Reading a minibinder's interface with a bacterial dehydratase

The target, a bacterial 4a-hydroxytetrahydrobiopterin dehydratase: MTSLNEKTCIPCQGGFPPLPMDEKIQLKDQLDPRWSFTNDKKRLSLELACDKFNQPMAIANEIAKVADEQWHHPDLFISFGKLKVDLWTHKIDDLVESDFIFASKIDQILKSHKL

The starting binder, 71 residues long: GLSLEEVYQYAQQFADRYKADRPDSDVQIKPTRGGYIVIPRPPNADHPLRVRLRPYPADDADDDDDEDDDD

The two are predicted to dock like this:
């Protein structure tokens, strides 16, 4: 039906409960396998080898546009040849569906850069 | 590799591009131990986007091995 990346994040639905573990696993299985759980499965992290500094910067600019459109803001780490992305819902210090939706939109950005 | 000054230039470029698209935003660039952090703040955002830049990956951060002893 609707794939994860086509959904819209819901940033101001106050007090969403954290997802149950089985749902976290099911949603993560729909993401690029380079995503991993961190912080006791309360965060998602992606580490990606990139070309020099320009490629991770270009991807970060694309992510910034999606972050503002979706009102969901990851932490980004850029260095020569590397991009790291950390995602979670800060209000609850845990994961909700919107975090996985955002991660799937990042997956689409990576595909457009042939990564 | 990049120098810290080149990393700052990338941080400034990101900030300038973000401001051009979001004129109401405040964008801070702060130094960090190994580089810079860019914090764009659109109005009403609960958590800002945080973009950390450094010359090389920090998986083996030289900053960790003896920083406390320099005090």
């Amino acid at each position: 039906m609707t794939s994860l990346n086509e959904k819209t994040c819901i940033p101001c639905q106050g007090g969403f409960p954290p997802l149950p573990m089985d749902e976290k696993i099911q949603l993560k299985d729909q993401l690029d396998p380079r995503w991993s759980f961190t912080n006791d499965k309360k965060r998602l992290s992606l580490e990606l080898a990139c070309d020099k500094f320009n490629q991770p910067m270009a991807i970060a600019n694309e992510i910034a546009k999606v972050a503002d459109e979706q009102w969901h803001h990851p932490d980004l780490f850029i260095s020569f040849g590397k991009l790291k992305v950390d995602l979670w819902t800060h209000k609850i210090d845990d994961l909700v569906e919107s975090d996985f939706i955002f991660a799937s939109k990042i997956d689409q950005i990576l595909k457009s850069h042939k990564l | 590799g990049l120098s810290l000054e080149e990393v700052y230039q990338y941080a400034q470029q990101f900030a300038d591009r973000y401001k051009a698209d979001r004129p109401d935003s405040d964008v801070q660039i702060k130094p960090t131990r190994g580089g810079y952090i860019v914090i764009p703040r659109p109005p009403n955002a609960d958590h800002p986007l945080r973009v950390r830049l450094r010359p090389y990956p920090a998986d083996d951060a030289d900053d960790d091995d003896d920083e406390d002893d320099d005090d």

The site spans a target helix carrying F53, M57, N61, A64 and D68, a strand from D75 to S79, and nearby loops bearing W71, H73 and H90. The binder lays its first helix against that helix and pairs its third strand with that strand. Every structure and binding outcome here is computed, and none is measured. Each mutant is built on and compared with the baseline, the best design so far.

Would I regret ordering R22H/A45F? Not really; predicted binding is about the same. The binder's H22 trades a salt bridge with the target's D68 for a hydrogen bond, while F45 extends from the target's W71 to D68 and H73. The extra packing brings no net gain, and the baseline stands.

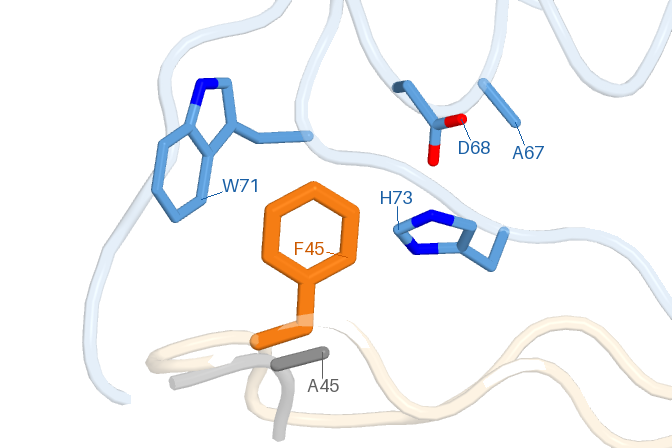
A45F beside the target's D68, W71 and H73, with the old side chain gray, the new one orange and target residues blue. Throughout, dashed lines are the polar contacts of just the one model drawn; the text goes by what most predictions agree on, which may be fewer bonds.

What does Q9R/E67A do to complex formation? It is predicted to leave it essentially unaffected. Neither binder position touches the target steadily, before or after, which probably explains why the changes in charge matter little. Neither mutation is kept.

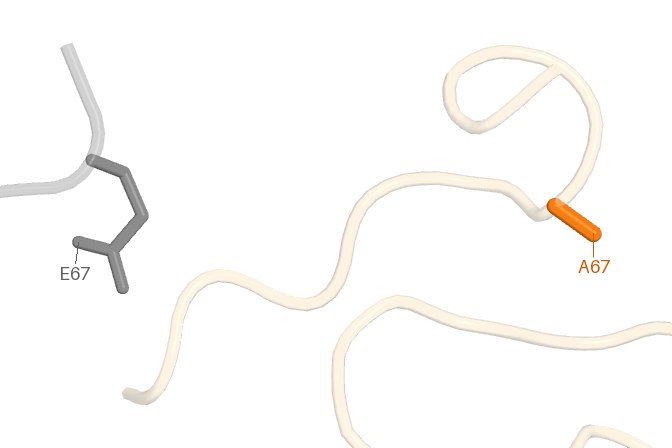
E67A, with the old binder laid onto the new pose and no target residue close enough to draw.

Should I worry that L49M/R54Y might wreck binding? No, the prediction hardly moves. In the binder's loop, M49 occupies the same pocket as leucine, formed by the target's A64, H73, P74 and L76. Binder residue 54 bonds to the target's I78 through its backbone, which tyrosine supplies just as arginine does. The baseline stays.

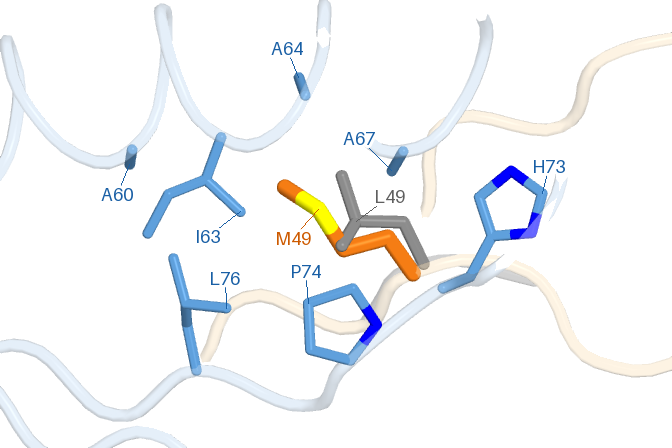
L49M among the target's A64, H73, P74 and L76.

Does L2M/F14L undermine what the baseline does well? No, it keeps pace in the prediction, without replacing it. The binder's M2 reaches the target's F80 as well as F53. On the binder's helix, F14 covers the target's M57, A60, N61 and A64, whereas L14 only grazes M57 and N61. The contacts do not make clear why that loss is tolerated.

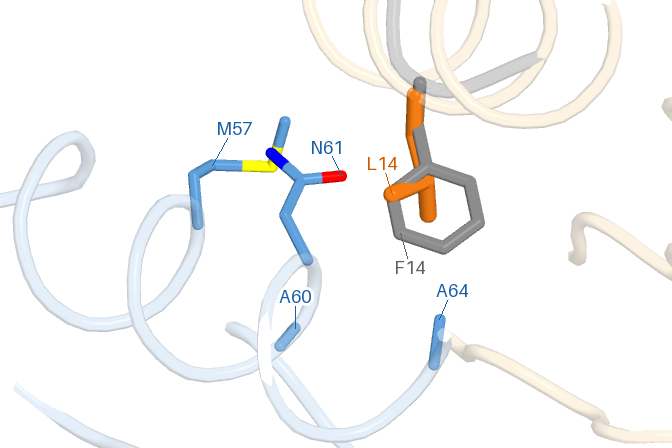
F14L opposite the target's M57, A60, N61 and A64.

Is Y18W/A45L an order I would regret? Not especially; modelled binding is much as before. The binder's W18 still rests on the target's A64 and D68 but lacks tyrosine's hydrogen bond to D68. L45 leaves the target's W71, and the binder's D46 loses its salt bridge to the target's K91. These contacts appear dispensable, and the baseline is retained.

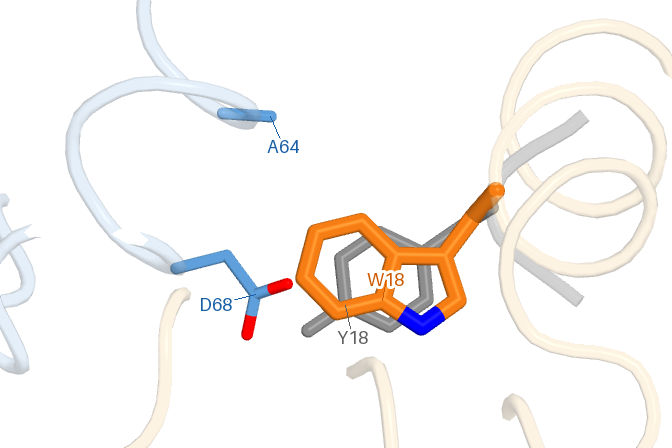
Y18W next to the target's A64 and D68.

How does L2I/R22Y affect complex formation? It is predicted to make little difference. The binder's I2 adds the target's F80 to its contact with F53. Y22 stays against the target's D68 but, being neutral, forms no salt bridge, again suggesting that this charge pair contributes little. The mutant is set aside.

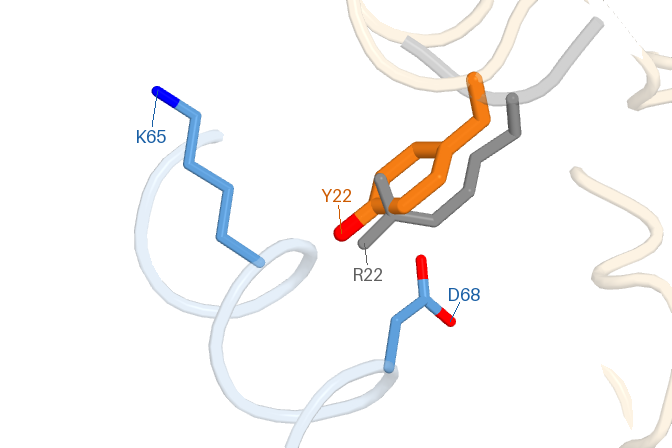
R22Y near the target's K65 and D68.

Might Y10I/A45P wreck binding? No, it is expected to leave binding about where it is. On the binder's helix, I10 gives up the target's N54, hydrogen bond included, but retains hydrophobic contact with F53 and M57. P45 leaves the target's W71, while its binder neighbours N44 and D46 gain hydrogen bonds to the backbone of the target's W71 and H90. Nothing is carried forward.

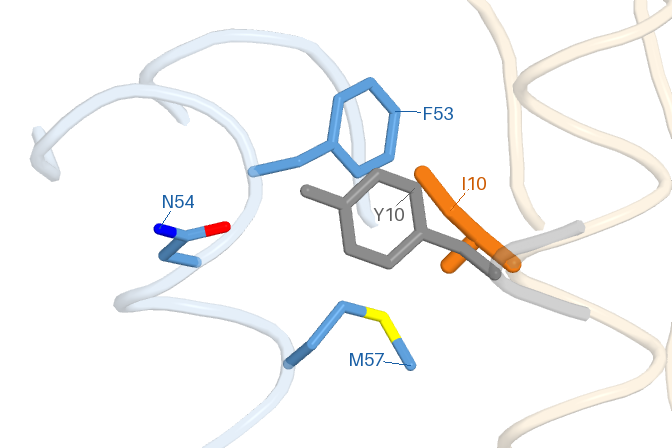
Y10I facing the target's F53, N54 and M57.

Does P42F/L49I weaken the baseline's hold? No, the predicted hold is similar. The binder's F42, like proline, only brushes the target's D68. I49 preserves leucine's contacts with the target's A64, H73, P74 and L76, so this pocket seems to accept several hydrophobic shapes. The baseline remains.

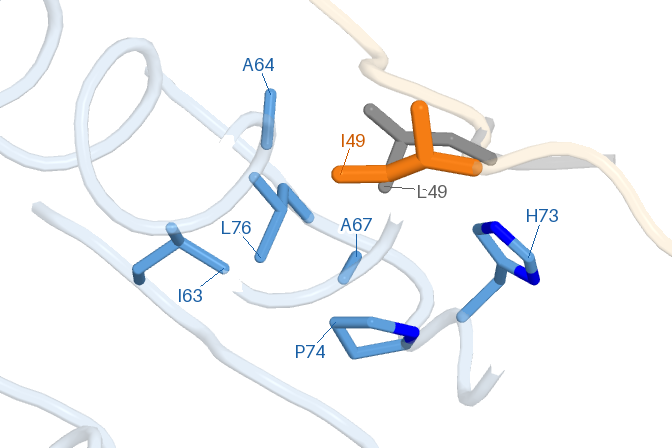
L49I surrounded by the target's A64, H73, P74 and L76.

Would ordering N44G/E67A be a cause for regret? Not really; computed binding is about level. Binder loop residue 44 just skims the target's W71 as either asparagine or glycine, and residue 67 again makes no lasting contact. Little is there to lose, and neither mutation is adopted.

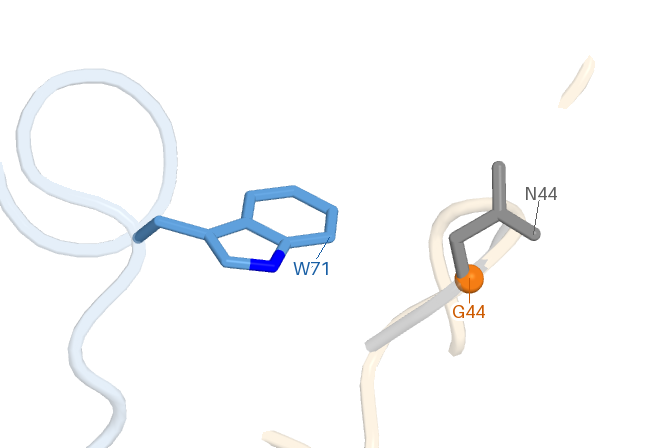
N44G beside the target's W71.

What does Y10L/F14H mean for complex formation? It is predicted to be strongly disfavoured, and the mutant is dropped. No reliable pose emerges, so its contacts are unknown. In the baseline, these binder helix residues together cover the target from F53 to A64, sharing M57. Y10I and F14L are each tolerated in other mutants, so neither original ring seems essential alone. Polar histidine on a largely hydrophobic patch, or the loss of both original side chains at once, may be responsible.

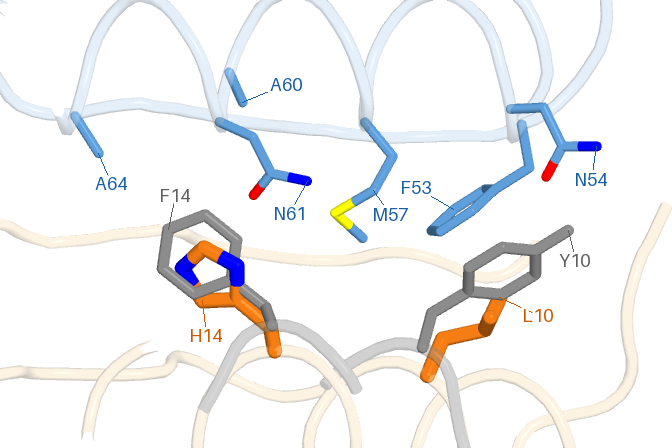
Y10L and F14H with the target's F53, N54, M57, A60, N61 and A64.

Should I fear for binding with P48Q/P57D? No, predicted binding holds about steady. The binder's Q48, like proline, scarcely meets the target's H73. Binder residue 57, which sits against the target's S79 and K82, gains a backbone hydrogen bond to S79 and a salt bridge to K82. Meanwhile the binder's D46 loses its bridge to the target's K91, perhaps offsetting this. The baseline is unchanged.

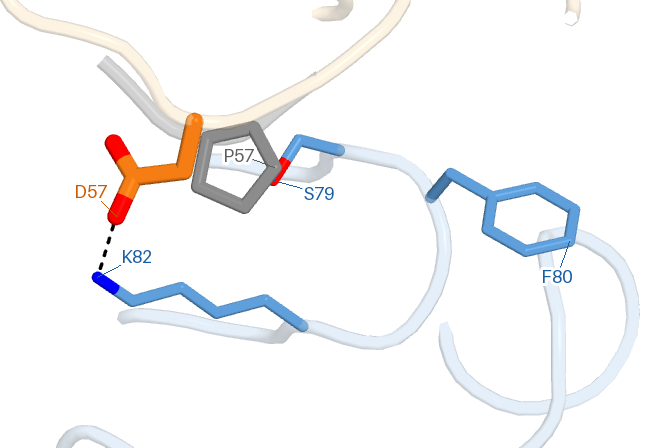
P57D near the target's S79, F80 and K82.

Does N44M/H47E undercut the baseline? No, it is predicted to keep pace, and is not taken further. The binder's M44 settles against the target's W71. E47 keeps histidine's packing and hydrogen bond with the target's H90, and exchanges a bond to D75 for a backbone bond to H73. This loop position apparently has more than one workable polar arrangement.

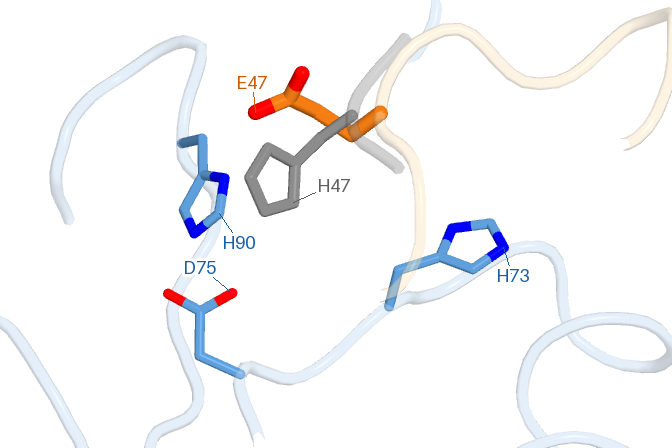
H47E among the target's H73, D75 and H90.

Would I regret ordering R52F/D64K? No, it improves predicted binding and becomes the baseline. On the binder's strand, F52 keeps the backbone bonds to the target's L76 and I78 and the packing on F77, and now leans on D75 too. Its ring plausibly covers this strand face better than a flexible arginine. The binder's residue 64 has no stable contact either way, but its charge reversal could contribute, so neither mutation gets sole credit.

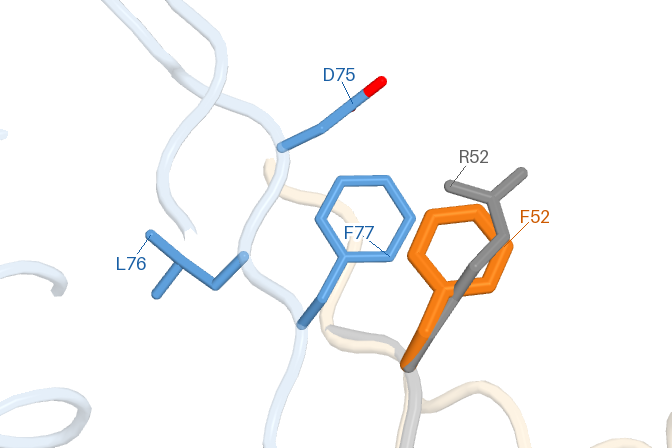
R52F over the target's D75, L76 and F77.

What is the effect of H47T/R50I on complex formation? It is predicted to be disfavoured, so the baseline stands. The binder's T47 still meets the target's H73 and H90. I50 keeps its backbone bond to the target's L76 but loses arginine's packing and salt bridge with D75. Removing that acid's positive partner is a likely cause, though the smaller residue at 47 may share the blame.

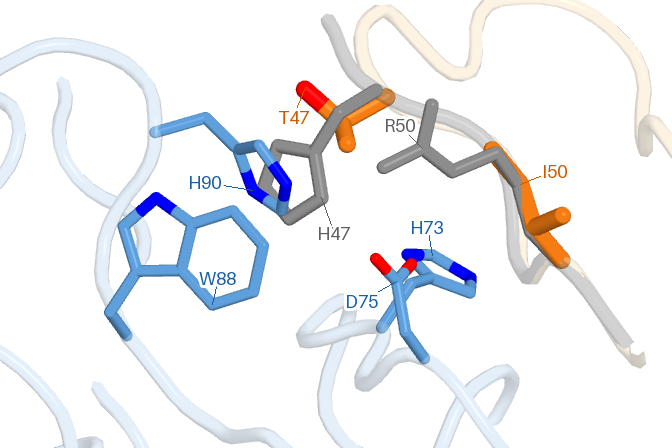
H47T and R50I with the target's H73, D75, W88 and H90.

Should I worry about P42T/L53K? Yes, binding is predicted to be far worse, with no dependable pose, and the mutant is discarded. In the current baseline, the binder's P42 touches the target's W71, and the binder's L53 nestles against the target's F53 and M57. Burying a charged lysine among those hydrophobic side chains would be costly, making L53K the likelier culprit, although it is not tested alone.

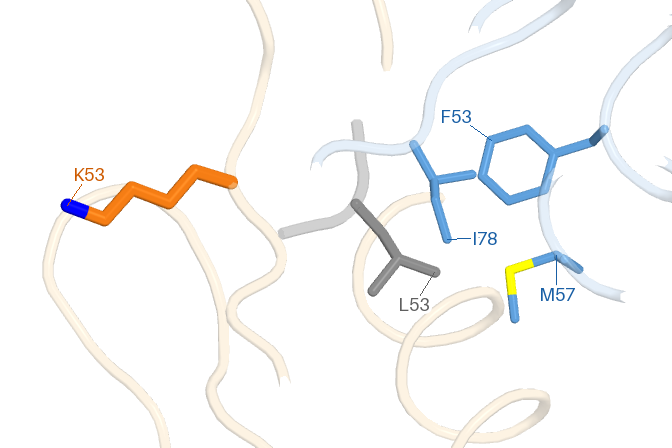
L53K by the target's F53, M57 and I78, with the mutant laid onto the earlier design's pose.

Does Y18R/P42L undermine the baseline's strengths? No, it builds on them in the prediction and becomes the new baseline. The binder's R18 stays on the target's A64 but hydrogen-bonds to N61 instead of D68. L42 touches the target's D68 as well as W71, while the binder's R22 lets go of D68. Arginine's long polar reach and leucine's added packing may both help. Size alone seems insufficient, since the earlier mutants containing Y18W and P42F bring no gain.

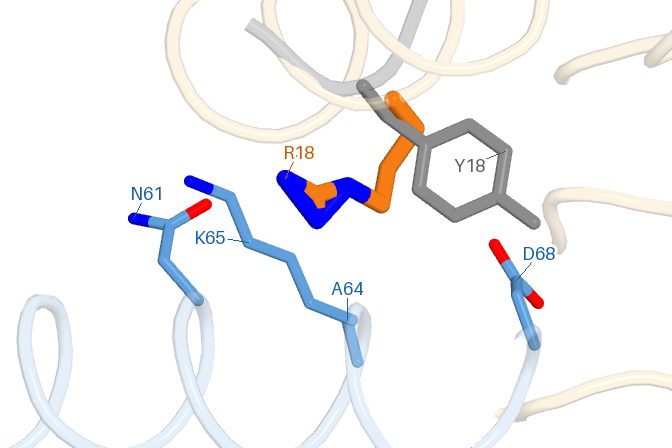
Y18R alongside the target's N61, A64, K65 and D68.

Is D21Q/L49S something I would regret ordering? Probably; predicted binding gets worse, and the baseline stays. The binder's Q21 moves into fuller contact with the target's K65, but S49 retains only the target's H73, losing A64, P74 and L76. Since methionine and isoleucine preserve those contacts, small, polar serine most likely leaves the pocket underfilled, though D21Q may contribute.

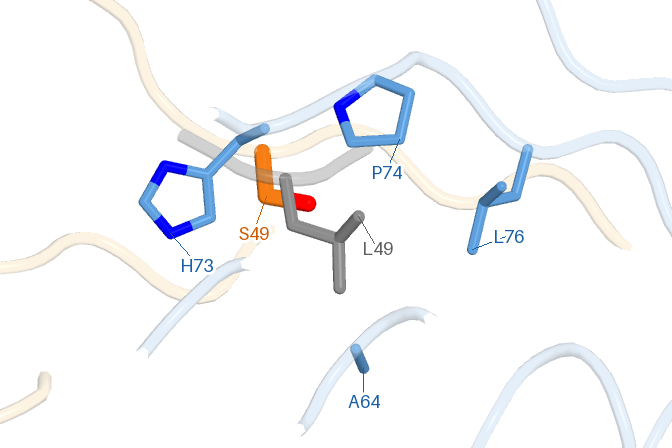
L49S with the target's A64, H73, P74 and L76.

How does L2P/R17D bear on complex formation? It is predicted to leave it much the same. The binder's P2 touches the target's F53 and F80, as methionine and isoleucine do there. Binder helix residue 17 only grazes the target's N61 with either charge, which may explain the tolerance. Neither mutation is kept.

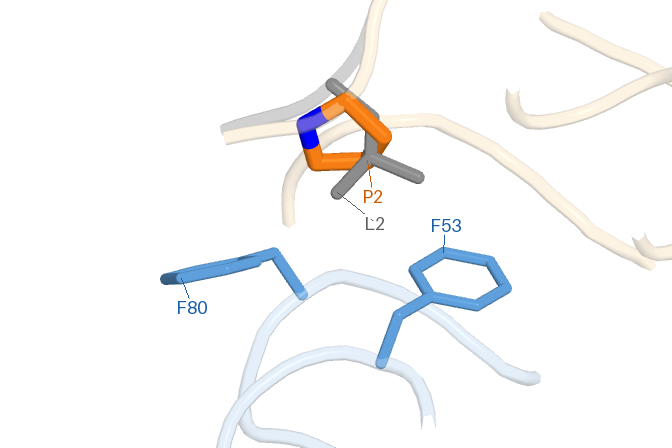
L2P beside the target's F53 and F80.

The best design overall carries Y18R/P42L/R52F/D64K. It has a confidently modelled interface and is predicted to bind far better than the starting binder.

Its sequence: GLSLEEVYQYAQQFADRRKADRPDSDVQIKPTRGGYIVIPRLPNADHPLRVFLRPYPADDADDKDDEDDDD

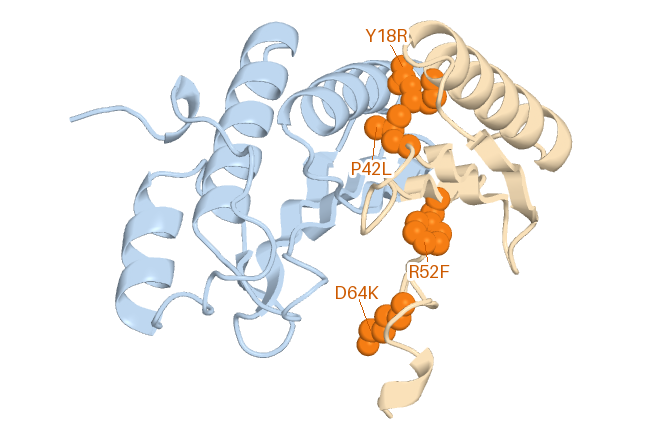
The whole final complex, with the target pale blue, the binder pale orange and side chains that differ from the start shown as orange spheres.

The predictions favor a binder that pairs its backbone with the target from P74 to F80, using residues 50, 52, 54 and 55, and surrounds that pairing with hydrophobic packing. Binder positions 10, 14 and 53 cover the patch around the target's F53 and M57, with tyrosine, phenylalanine and leucine respectively. Position 49 suits leucine, isoleucine or methionine in the pocket beside the target's L76. Along the strand, arginine at binder position 50 pairs with the target's D75, and phenylalanine at 52 lies on F77. Binder R18 reaching the target's N61 and L42 resting on its W71 complete the favored arrangement, along with the noncontacting binder K64, though each gain comes from a pair of mutations.

The predictions argue against a charge at binder position 53, a small polar residue at 49, changing 10 and 14 together to leucine and histidine, and removing R50's salt bridge, each judged from a double mutant. Binder positions 2, 22, 44, 45 and 57 tolerate change, but added contacts there bring no clear predicted benefit.